The target is the endoribonuclease YbeY from Riesia.

Target sequence: MKVYLSNIYRVSPEFIGFLNRKRFIKWIDRVLSYFSSEKEISIYIASLEEMRTLNRLYRGRDYPTNVLSFSSNDMRGFNFSFLGDLIICHEILKKEAKNQRKSIDSHWAHIIIHGCLHLLGIHHQNEIDLKKMESMEIKILKRLGYPNPFY

Starting minibinder sequence: DDSSYAKRRLKELLDALIEAVKKGNKIDLKQVKVYFYIILLRNKDASVEDEIKDALEEFRKQASDDEKEKIIAEVADVFYEALEIRKKQ

Backbone model:
Amino acid sequence: MKVYLSNIYRVSPEFIGFLNRKRFIKWIDRVLSYFSSEKEISIYIASLEEMRTLNRLYRGRDYPTNVLSFSSNDMRGFNFSFLGDLIICHEILKKEAKNQRKSIDSHWAHIIIHGCLHLLGIHHQNEIDLKKMESMEIKILKRLGYPNPFY
Amino acid sequence: DDSSYAKRRLKELLDALIEAVKKGNKIDLKQVKVYFYIILLRNKDASVEDEIKDALEEFRKQASDDEKEKIIAEVADVFYEALEIRKKQ
């Protein structure tokens, strides 16, 4: 399993040590081994402006969001070595963690796991799928030592 | 390595587009534009930009009919749109 990680410096100064390449690999490996997947994943840590641009291009919304998932399976009939791309805005995750009274590392872990499940084709397009996805997130986070993110 | 990522993602995207054109499958140009933008965002080196241009031109030269050539030109158009958006950032 291989992880391509861009702009890690965007999280460094204030969240020392916990948000590093080793952490991202550990979180992603837990999700992928849960599904016996050996595909590669790309993580891009976006600025607010970059995320706003991507959200506009992809979803038609001219404001930034916390995470966008770009699955390789969107190109039908092709078996890619890449699972896909996660674009994540640290500034928004910081605000969300503060507002929800979560540690930044637990919130990052949740967003990575959530994004990976989306790339694996697990979606919450109805109430049943939402409950299944949330249950998986809780299980994986618990194995990593993180609390239930939905309390 | 971002450069290694860009080359691999570009190859995967172009291979997928070639197969879609050959099979007559619909191409979602909005999503293609997003993928080009992601590749350009992760690799701001002008050599990656030039590699995309060269690959699209070679893809156009290999088109077997006018309809395929038109579709490939539309893909090139959305690349240049994505490039312009990146440059304004």

Every structure and binding outcome here came from prediction, and nothing was measured.

## Candidate 1: Y37L and L41T

Y37L and L41T, both in the binder's second helix, made a poorer predicted binder than the starting design, which remained the baseline. Y37 had lain against target T53, L54 and L57, and leucine kept only the last two. Threonine at 41 still met target Y44 but no longer reached E50, and binder Q89 lost its hydrogen bond to target T53. The shorter side chains probably covered this surface less well, though their effects could not be separated.

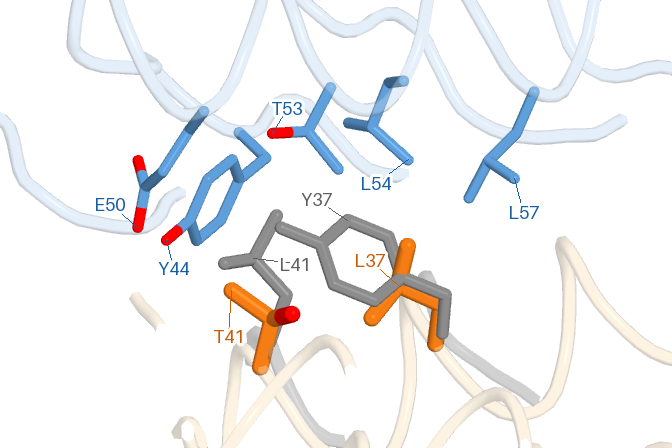
Y37L and L41T beside target Y44, E50, T53, L54 and L57, with old side chains in gray, new ones in orange and target residues in blue. Throughout, dashed lines are the polar contacts of just the one model drawn; some don't hold up in repeat predictions, and the text doesn't count them.

## Candidate 2: E19M and Q89H

With E19M in the first helix and Q89H at the C-terminus, computed binding was essentially unchanged. Methionine only grazed target F78, where glutamate had rested. Histidine gave up the hydrogen bond to target T53 for light contact with T53 and E49. Neither original contact appeared essential, and the baseline stood.

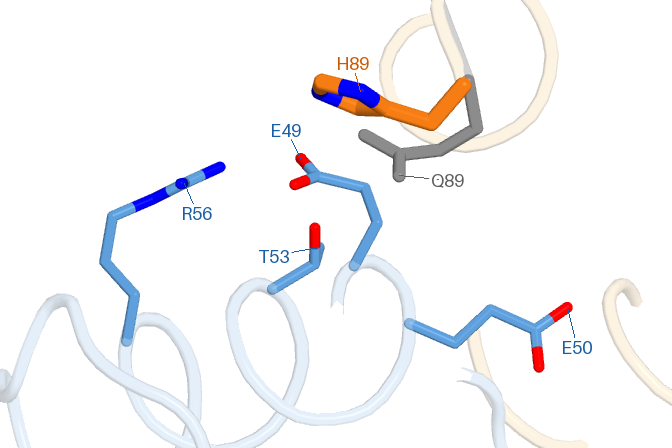
Q89H near target E49, E50, T53 and R56.

## Candidate 3: R42Y

R42Y, in the second helix, raised computed binding and became the baseline. Arginine had hydrogen-bonded to target S6 and S42 and leaned on Y44. Tyrosine lay against target Y4, S6 and Y44 while hydrogen-bonding to S42 and D85. Binder D2 also gained contacts with target Y4, although binder Y5 lost those with F82 and D85. A flat ring with a hydroxyl plausibly suited these strands because it could cover their surface and still satisfy polar groups.

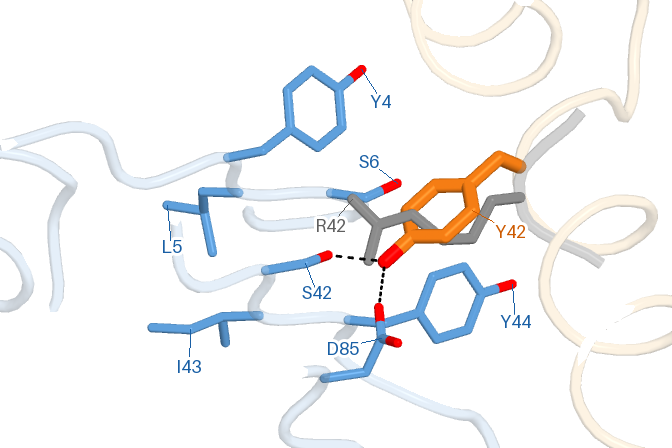
R42Y among target Y4, L5, S6, S42, I43, Y44 and D85.

## Candidate 4: Y5Q and K33V

The predicted effect of Y5Q in the first helix and K33V in the second was negative, so both were dropped. Glutamine stayed against target Y4 and replaced tyrosine's packing at S42 with a hydrogen bond. Valine lost lysine's contact with target L57, and binder Y42 lost its hydrogen bond to target S42. Reduced packing may have mattered, but neither substitution could be singled out.

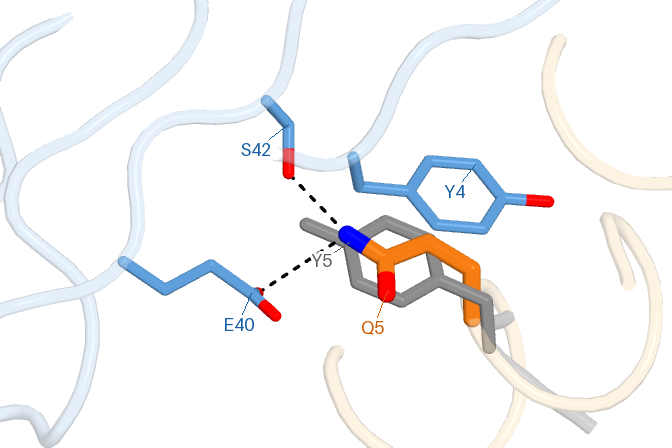
Y5Q beside target Y4, E40 and S42.

## Candidate 5: Y5R

Y5R alone left computed binding about level, and the baseline kept its tyrosine. Arginine preserved the contact with target Y4 and hydrogen-bonded to S6 and S42. Binder R9 gained a salt bridge to target E40 and a hydrogen bond to S42, while binder D2 let go of target Y4. The gains and losses seemed to cancel.

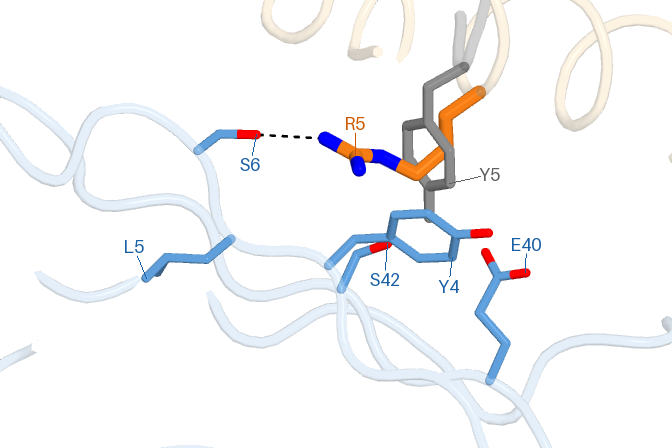
Y5R beside target Y4, L5, S6, E40 and S42.

## Candidate 6: L41S

Computed binding went down with L41S, which was not kept. Leucine had spanned target Y44 and E50, whereas serine reached only Y44, and binder Y37 lost contact with target L57. As with the earlier threonine, a small polar side chain probably left space that leucine's hydrocarbon bulk had filled.

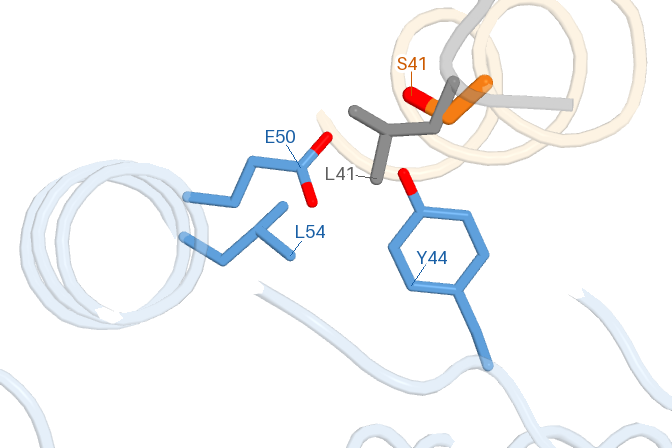
L41S near target Y44, E50 and L54.

## Candidate 7: Y5F and R8E

Y5F and R8E, both in the first helix, had a neutral predicted effect and were set aside. Phenylalanine met target Y4 and S42 just as tyrosine had, suggesting little need for the hydroxyl. Reversing the charge at binder position 8 removed the salt bridge to target E40 and left no lasting contact, so that ion pair appeared dispensable here.

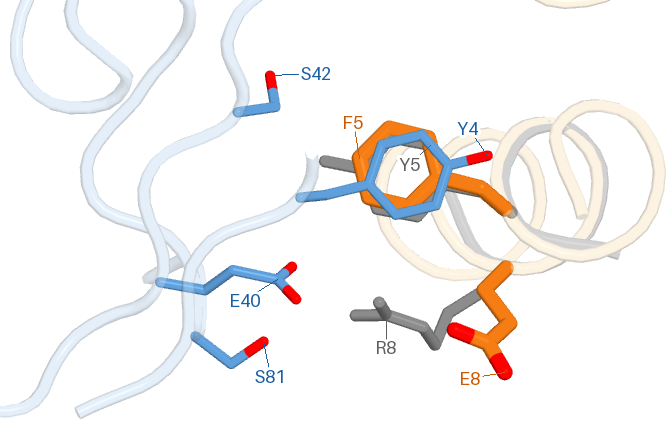
Y5F and R8E near target Y4, E40, S42 and S81.

## Candidate 8: A16L and L17M

Pairing A16L with L17M in the first helix barely moved computed binding, and the baseline stayed. Alanine had sat against target F78 and F80, but the larger leucine met M75 instead. Methionine at 17 lost the original faint contact with M75, and binder E12 lost its contact with target F80 and its bond to the S81 backbone. Added hydrophobic bulk seemed to shift contacts along this loop without improving the fit.

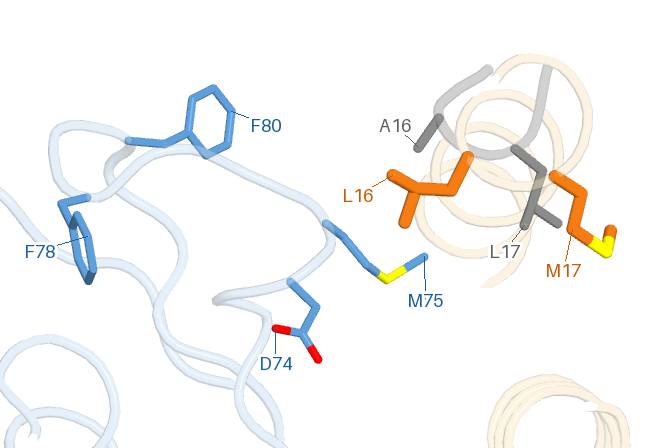
A16L and L17M near target D74, M75, F78 and F80.

## Candidate 9: Y5R and A16E

Y5R combined with A16E gave a better predicted binder, and both entered the baseline. Glutamate kept alanine's contacts with target F78 and F80, added N79, and hydrogen-bonded to the N79 backbone. R5 lay against target Y4 and bonded to S6. As before, binder R9 gained target E40 and S42 while binder D2 lost target Y4.

Because Y5R alone had been neutral, the gain pointed to A16E, possibly in cooperation with the arginine. Glutamate's methylene groups could rest against the phenylalanines while its carboxylate accepted a backbone hydrogen bond, which leucine could not do.

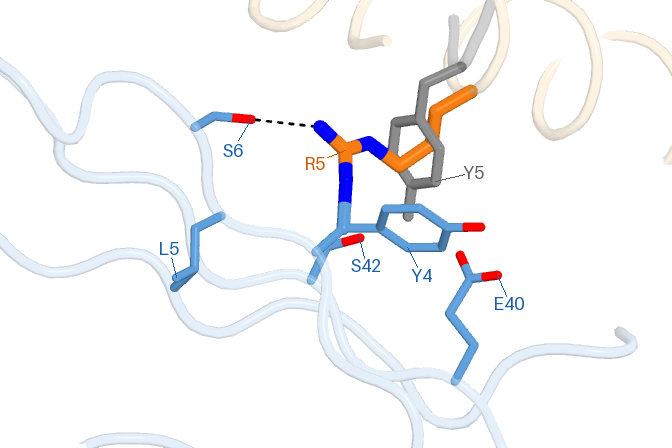
Y5R beside target Y4, L5, S6, E40 and S42.

## Candidate 10: L13F and N25Y

L13F in the first helix and N25Y in the following loop produced no clear change in computed binding. Phenylalanine settled against target M75, F78 and F80, which leucine had only brushed. Tyrosine reached target G77, where asparagine had had no stable partner. The contacts did not explain why this extra packing brought no benefit, and neither substitution was kept.

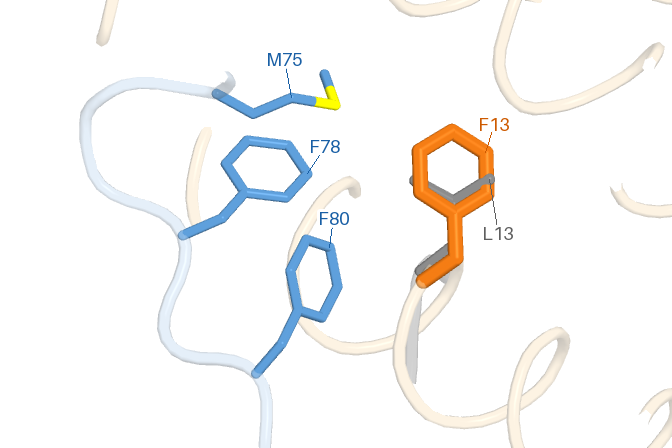
L13F beside target M75, F78 and F80.

## Candidate 11: E12F and L13M

E12F with L13M, neighbors in the first helix, lowered computed binding and was discarded. E12 had rested against target F80 and S81, hydrogen-bonding to the serine's backbone and side chain. Phenylalanine met S72 and N73 instead, and methionine at 13 made no consistent contact. Binder E16 also lost target F78 and its bond to N79, and binder R9 its salt bridge to target E40. The pair may have unsettled the helix against this loop, but the contribution of each was unclear.

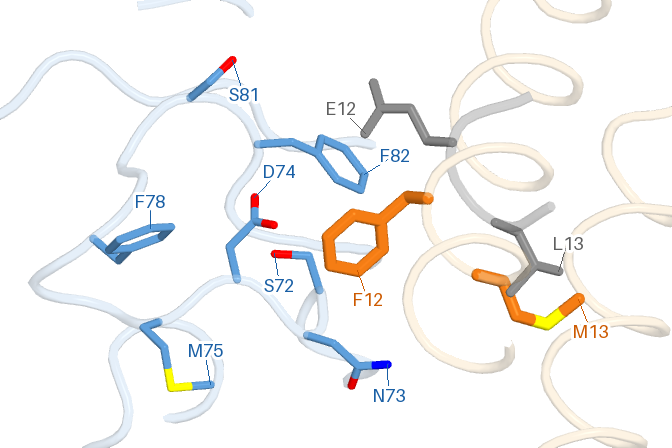
E12F and L13M near target S72, N73, D74, M75, F78, S81 and F82.

## Candidate 12: E19N

The predicted effect of E19N was negligible, leaving the baseline in place. By this stage binder E19 had no persistent contact with the target, and asparagine made none either. Removing a charge outside the interface apparently mattered little.

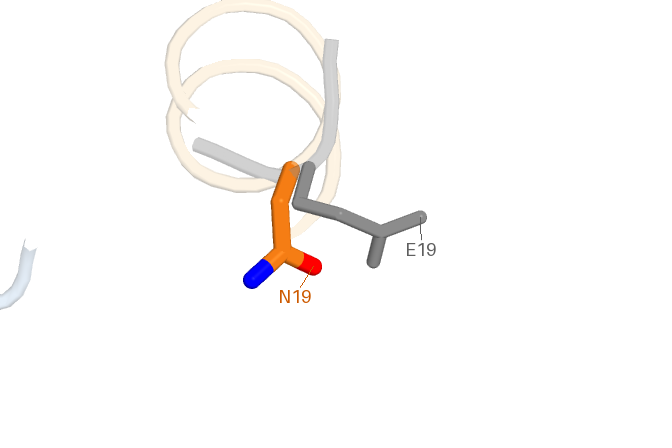
E19N, with no target residue close enough to be drawn.

## Candidate 13: E12M and L41W

Computed binding fell sharply with E12M and L41W, and both were rejected. The binder could not be placed reliably on the target, so no new contacts could be read. Methionine could not reproduce glutamate's hydrogen bonds to target S81, and tryptophan may have been too large for leucine's place beside target Y44 and E50. This candidate alone could not distinguish those explanations.

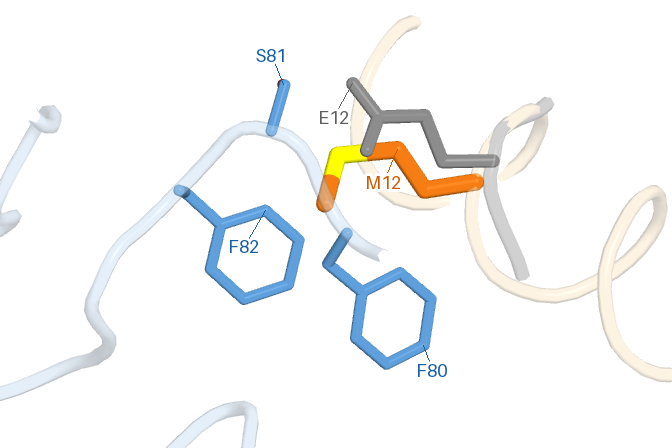
E12M laid onto the earlier design's pose, beside target F80, S81 and F82.

## Candidate 14: R9Y and Q31W

With R9Y in the first helix and Q31W in the second, the design was about as good a predicted binder as the baseline, which was retained. Tyrosine gave up arginine's salt bridges to target E40 and D85 but kept the S42 hydrogen bond and F82 contact. Tryptophan added target D74 to glutamine's contact with M75, and binder Y35 exchanged target M75 for a hydrogen bond to D85. Either the salt bridges contributed little or the new contacts offset their loss.

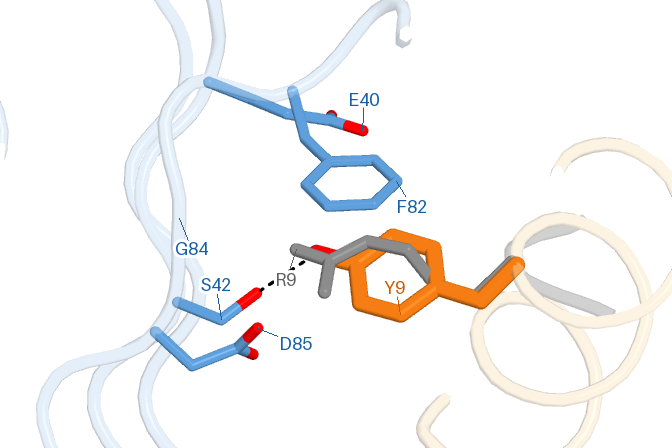
R9Y among target E40, S42, F82, G84 and D85.

## Candidate 15: Q31I

Computed binding held steady with Q31I, which was not adopted. Isoleucine kept glutamine's contact with target M75 and added Y58. Together with the tryptophan result, this suggested that binder position 31 tolerated hydrophobic side chains without clearly profiting from them.

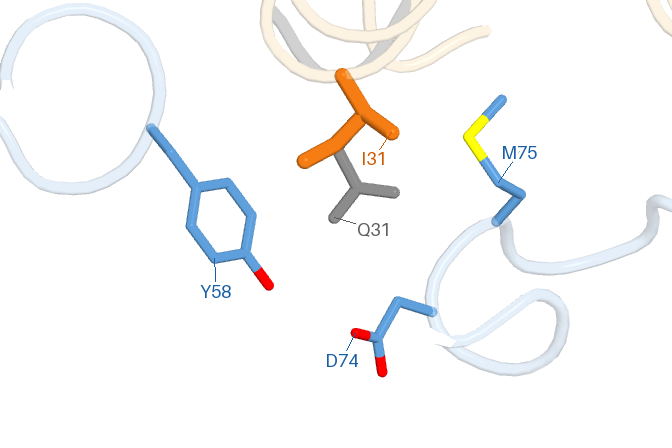
Q31I near target Y58, D74 and M75.

## Candidate 16: L13F and L41K

L13F and L41K made a much poorer predicted binder, and the baseline stayed. Lysine only skimmed target Y44 and E50, forming no salt bridge with the glutamate, and F13 met only target F80. Binder D2 and R5 lost their hydrogen bonds to target S6, and R5 came near the similarly charged target R21. Since L13F had been tolerated alongside N25Y, the likelier cause was L41K, which put a charge where leucine had provided nonpolar packing.

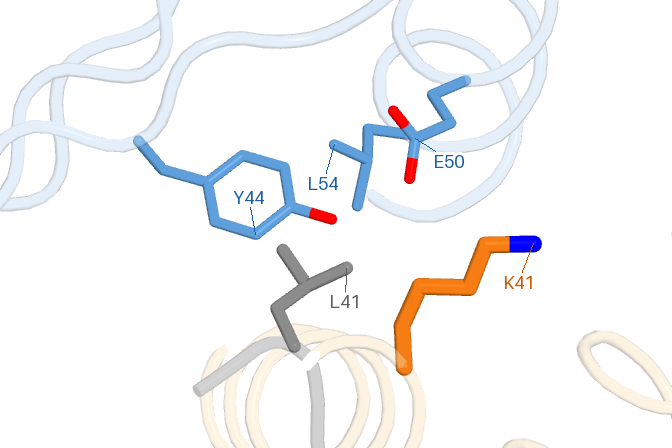
L41K near target Y44, E50 and L54.

## Candidate 17: L41F and Y42L

Swapping in L41F and Y42L had a negative predicted effect, so neither was carried forward. Phenylalanine kept target E50 but traded Y44 for L54. Leucine at 42 lay against target Y44, D85 and I87, losing tyrosine's S6 contact and its hydrogen bond to D85. Both positions stayed hydrophobic, suggesting that shape or the tyrosine hydroxyl mattered too, though the two substitutions were not separated.

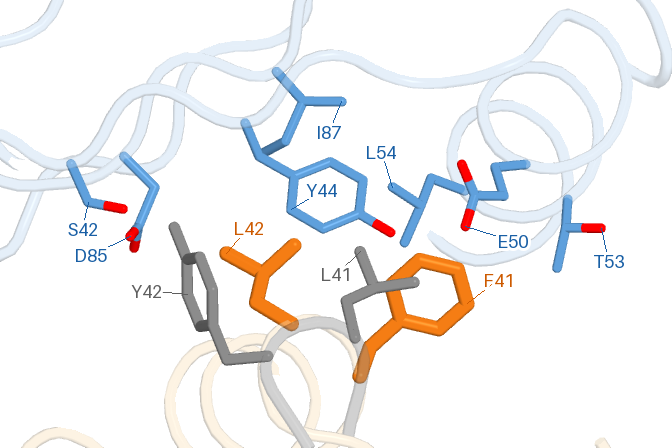
L41F and Y42L among target S42, Y44, E50, T53, L54, D85 and I87.

## Candidate 18: E12M

On its own, E12M left computed binding roughly where it was, and it was not kept. Methionine gave up target F80 and the S81 hydrogen bonds to rest against S72 and F82. Binder R9 lost target E40 and S42, while binder E16 shifted from target F78 to M75. Those contacts therefore looked replaceable, and the steep fall in candidate 13 pointed to L41W, alone or in combination.

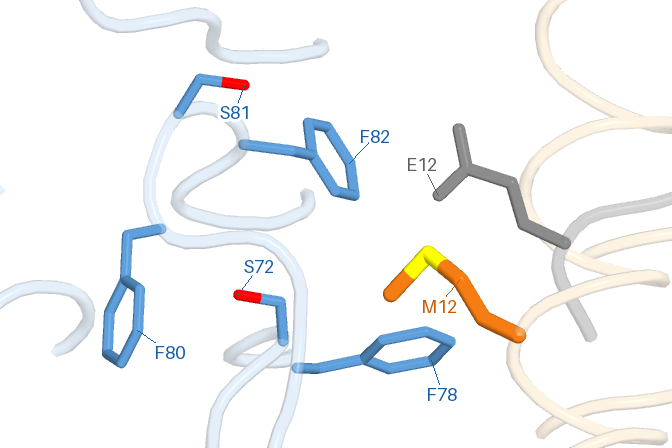
E12M near target S72, F78, F80, S81 and F82.

## Candidate 19: R9Q and K44R

Computed binding dropped with R9Q and K44R, the latter in the loop after the second helix, and the baseline held. Glutamine kept target F82 and hydrogen-bonded to D85, but lost both salt bridges and the bond to S42. Arginine at 44 exchanged a hydrogen bond to target N7 for a salt bridge to E50, and binder R5 lost its bond to target S6. Candidate 14 had tolerated an uncharged residue at position 9, so charge loss alone was an incomplete explanation, and either substitution could have contributed.

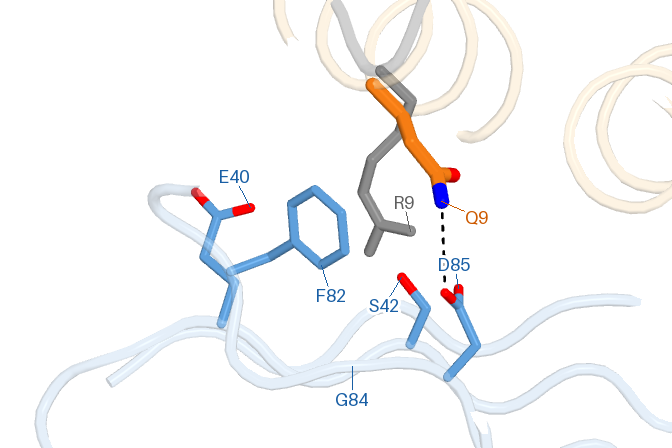
R9Q among target E40, S42, F82, G84 and D85.

## The resulting design

The best design was candidate 9, carrying Y5R, A16E and R42Y. It was a far better predicted binder than the start, and its interface was modelled with confidence.

Final sequence: DDSSRAKRRLKELLDELIEAVKKGNKIDLKQVKVYFYIILLYNKDASVEDEIKDALEEFRKQASDDEKEKIIAEVADVFYEALEIRKKQ

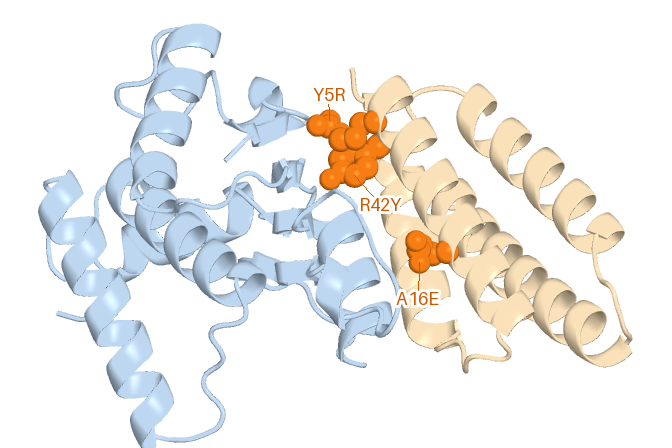
The final complex, with the target in pale blue, the binder in pale orange and side chains that differ from the start as orange spheres.

## What the predictions favored

The predictions favored leucine at binder position 41, against target Y44 and E50, and tyrosine at 42, covering target S6 and Y44 and hydrogen-bonding to D85. Every candidate that replaced L41 lost computed binding, whether the replacement was small and polar, charged or aromatic, although only serine was tested alone. Binder V34, Y37 and I38 extended this nonpolar face across target L54, L57, Y58 and F70. V34 and I38 were never varied, and Y37 only together with L41.

On the first helix, the predictions favored glutamate at 16, lying against target F78 and F80 and bonding to the N79 backbone, in a design that also carried R5 against target Y4 and S6. Binder R9 and E12 supplied further polar contacts, but each could be replaced in at least one setting. Positions 8, 19, 31 and 89 also tolerated the changes tried.

The main things to avoid were replacing L41 and loosening the first helix from the target's F78–F80 loop, as E12F with L13M appeared to do. Extra hydrophobic bulk at binder positions 13, 16, 25 and 31 brought no predicted benefit. Both gains came with a side chain that combined packing with a well-placed hydrogen bond.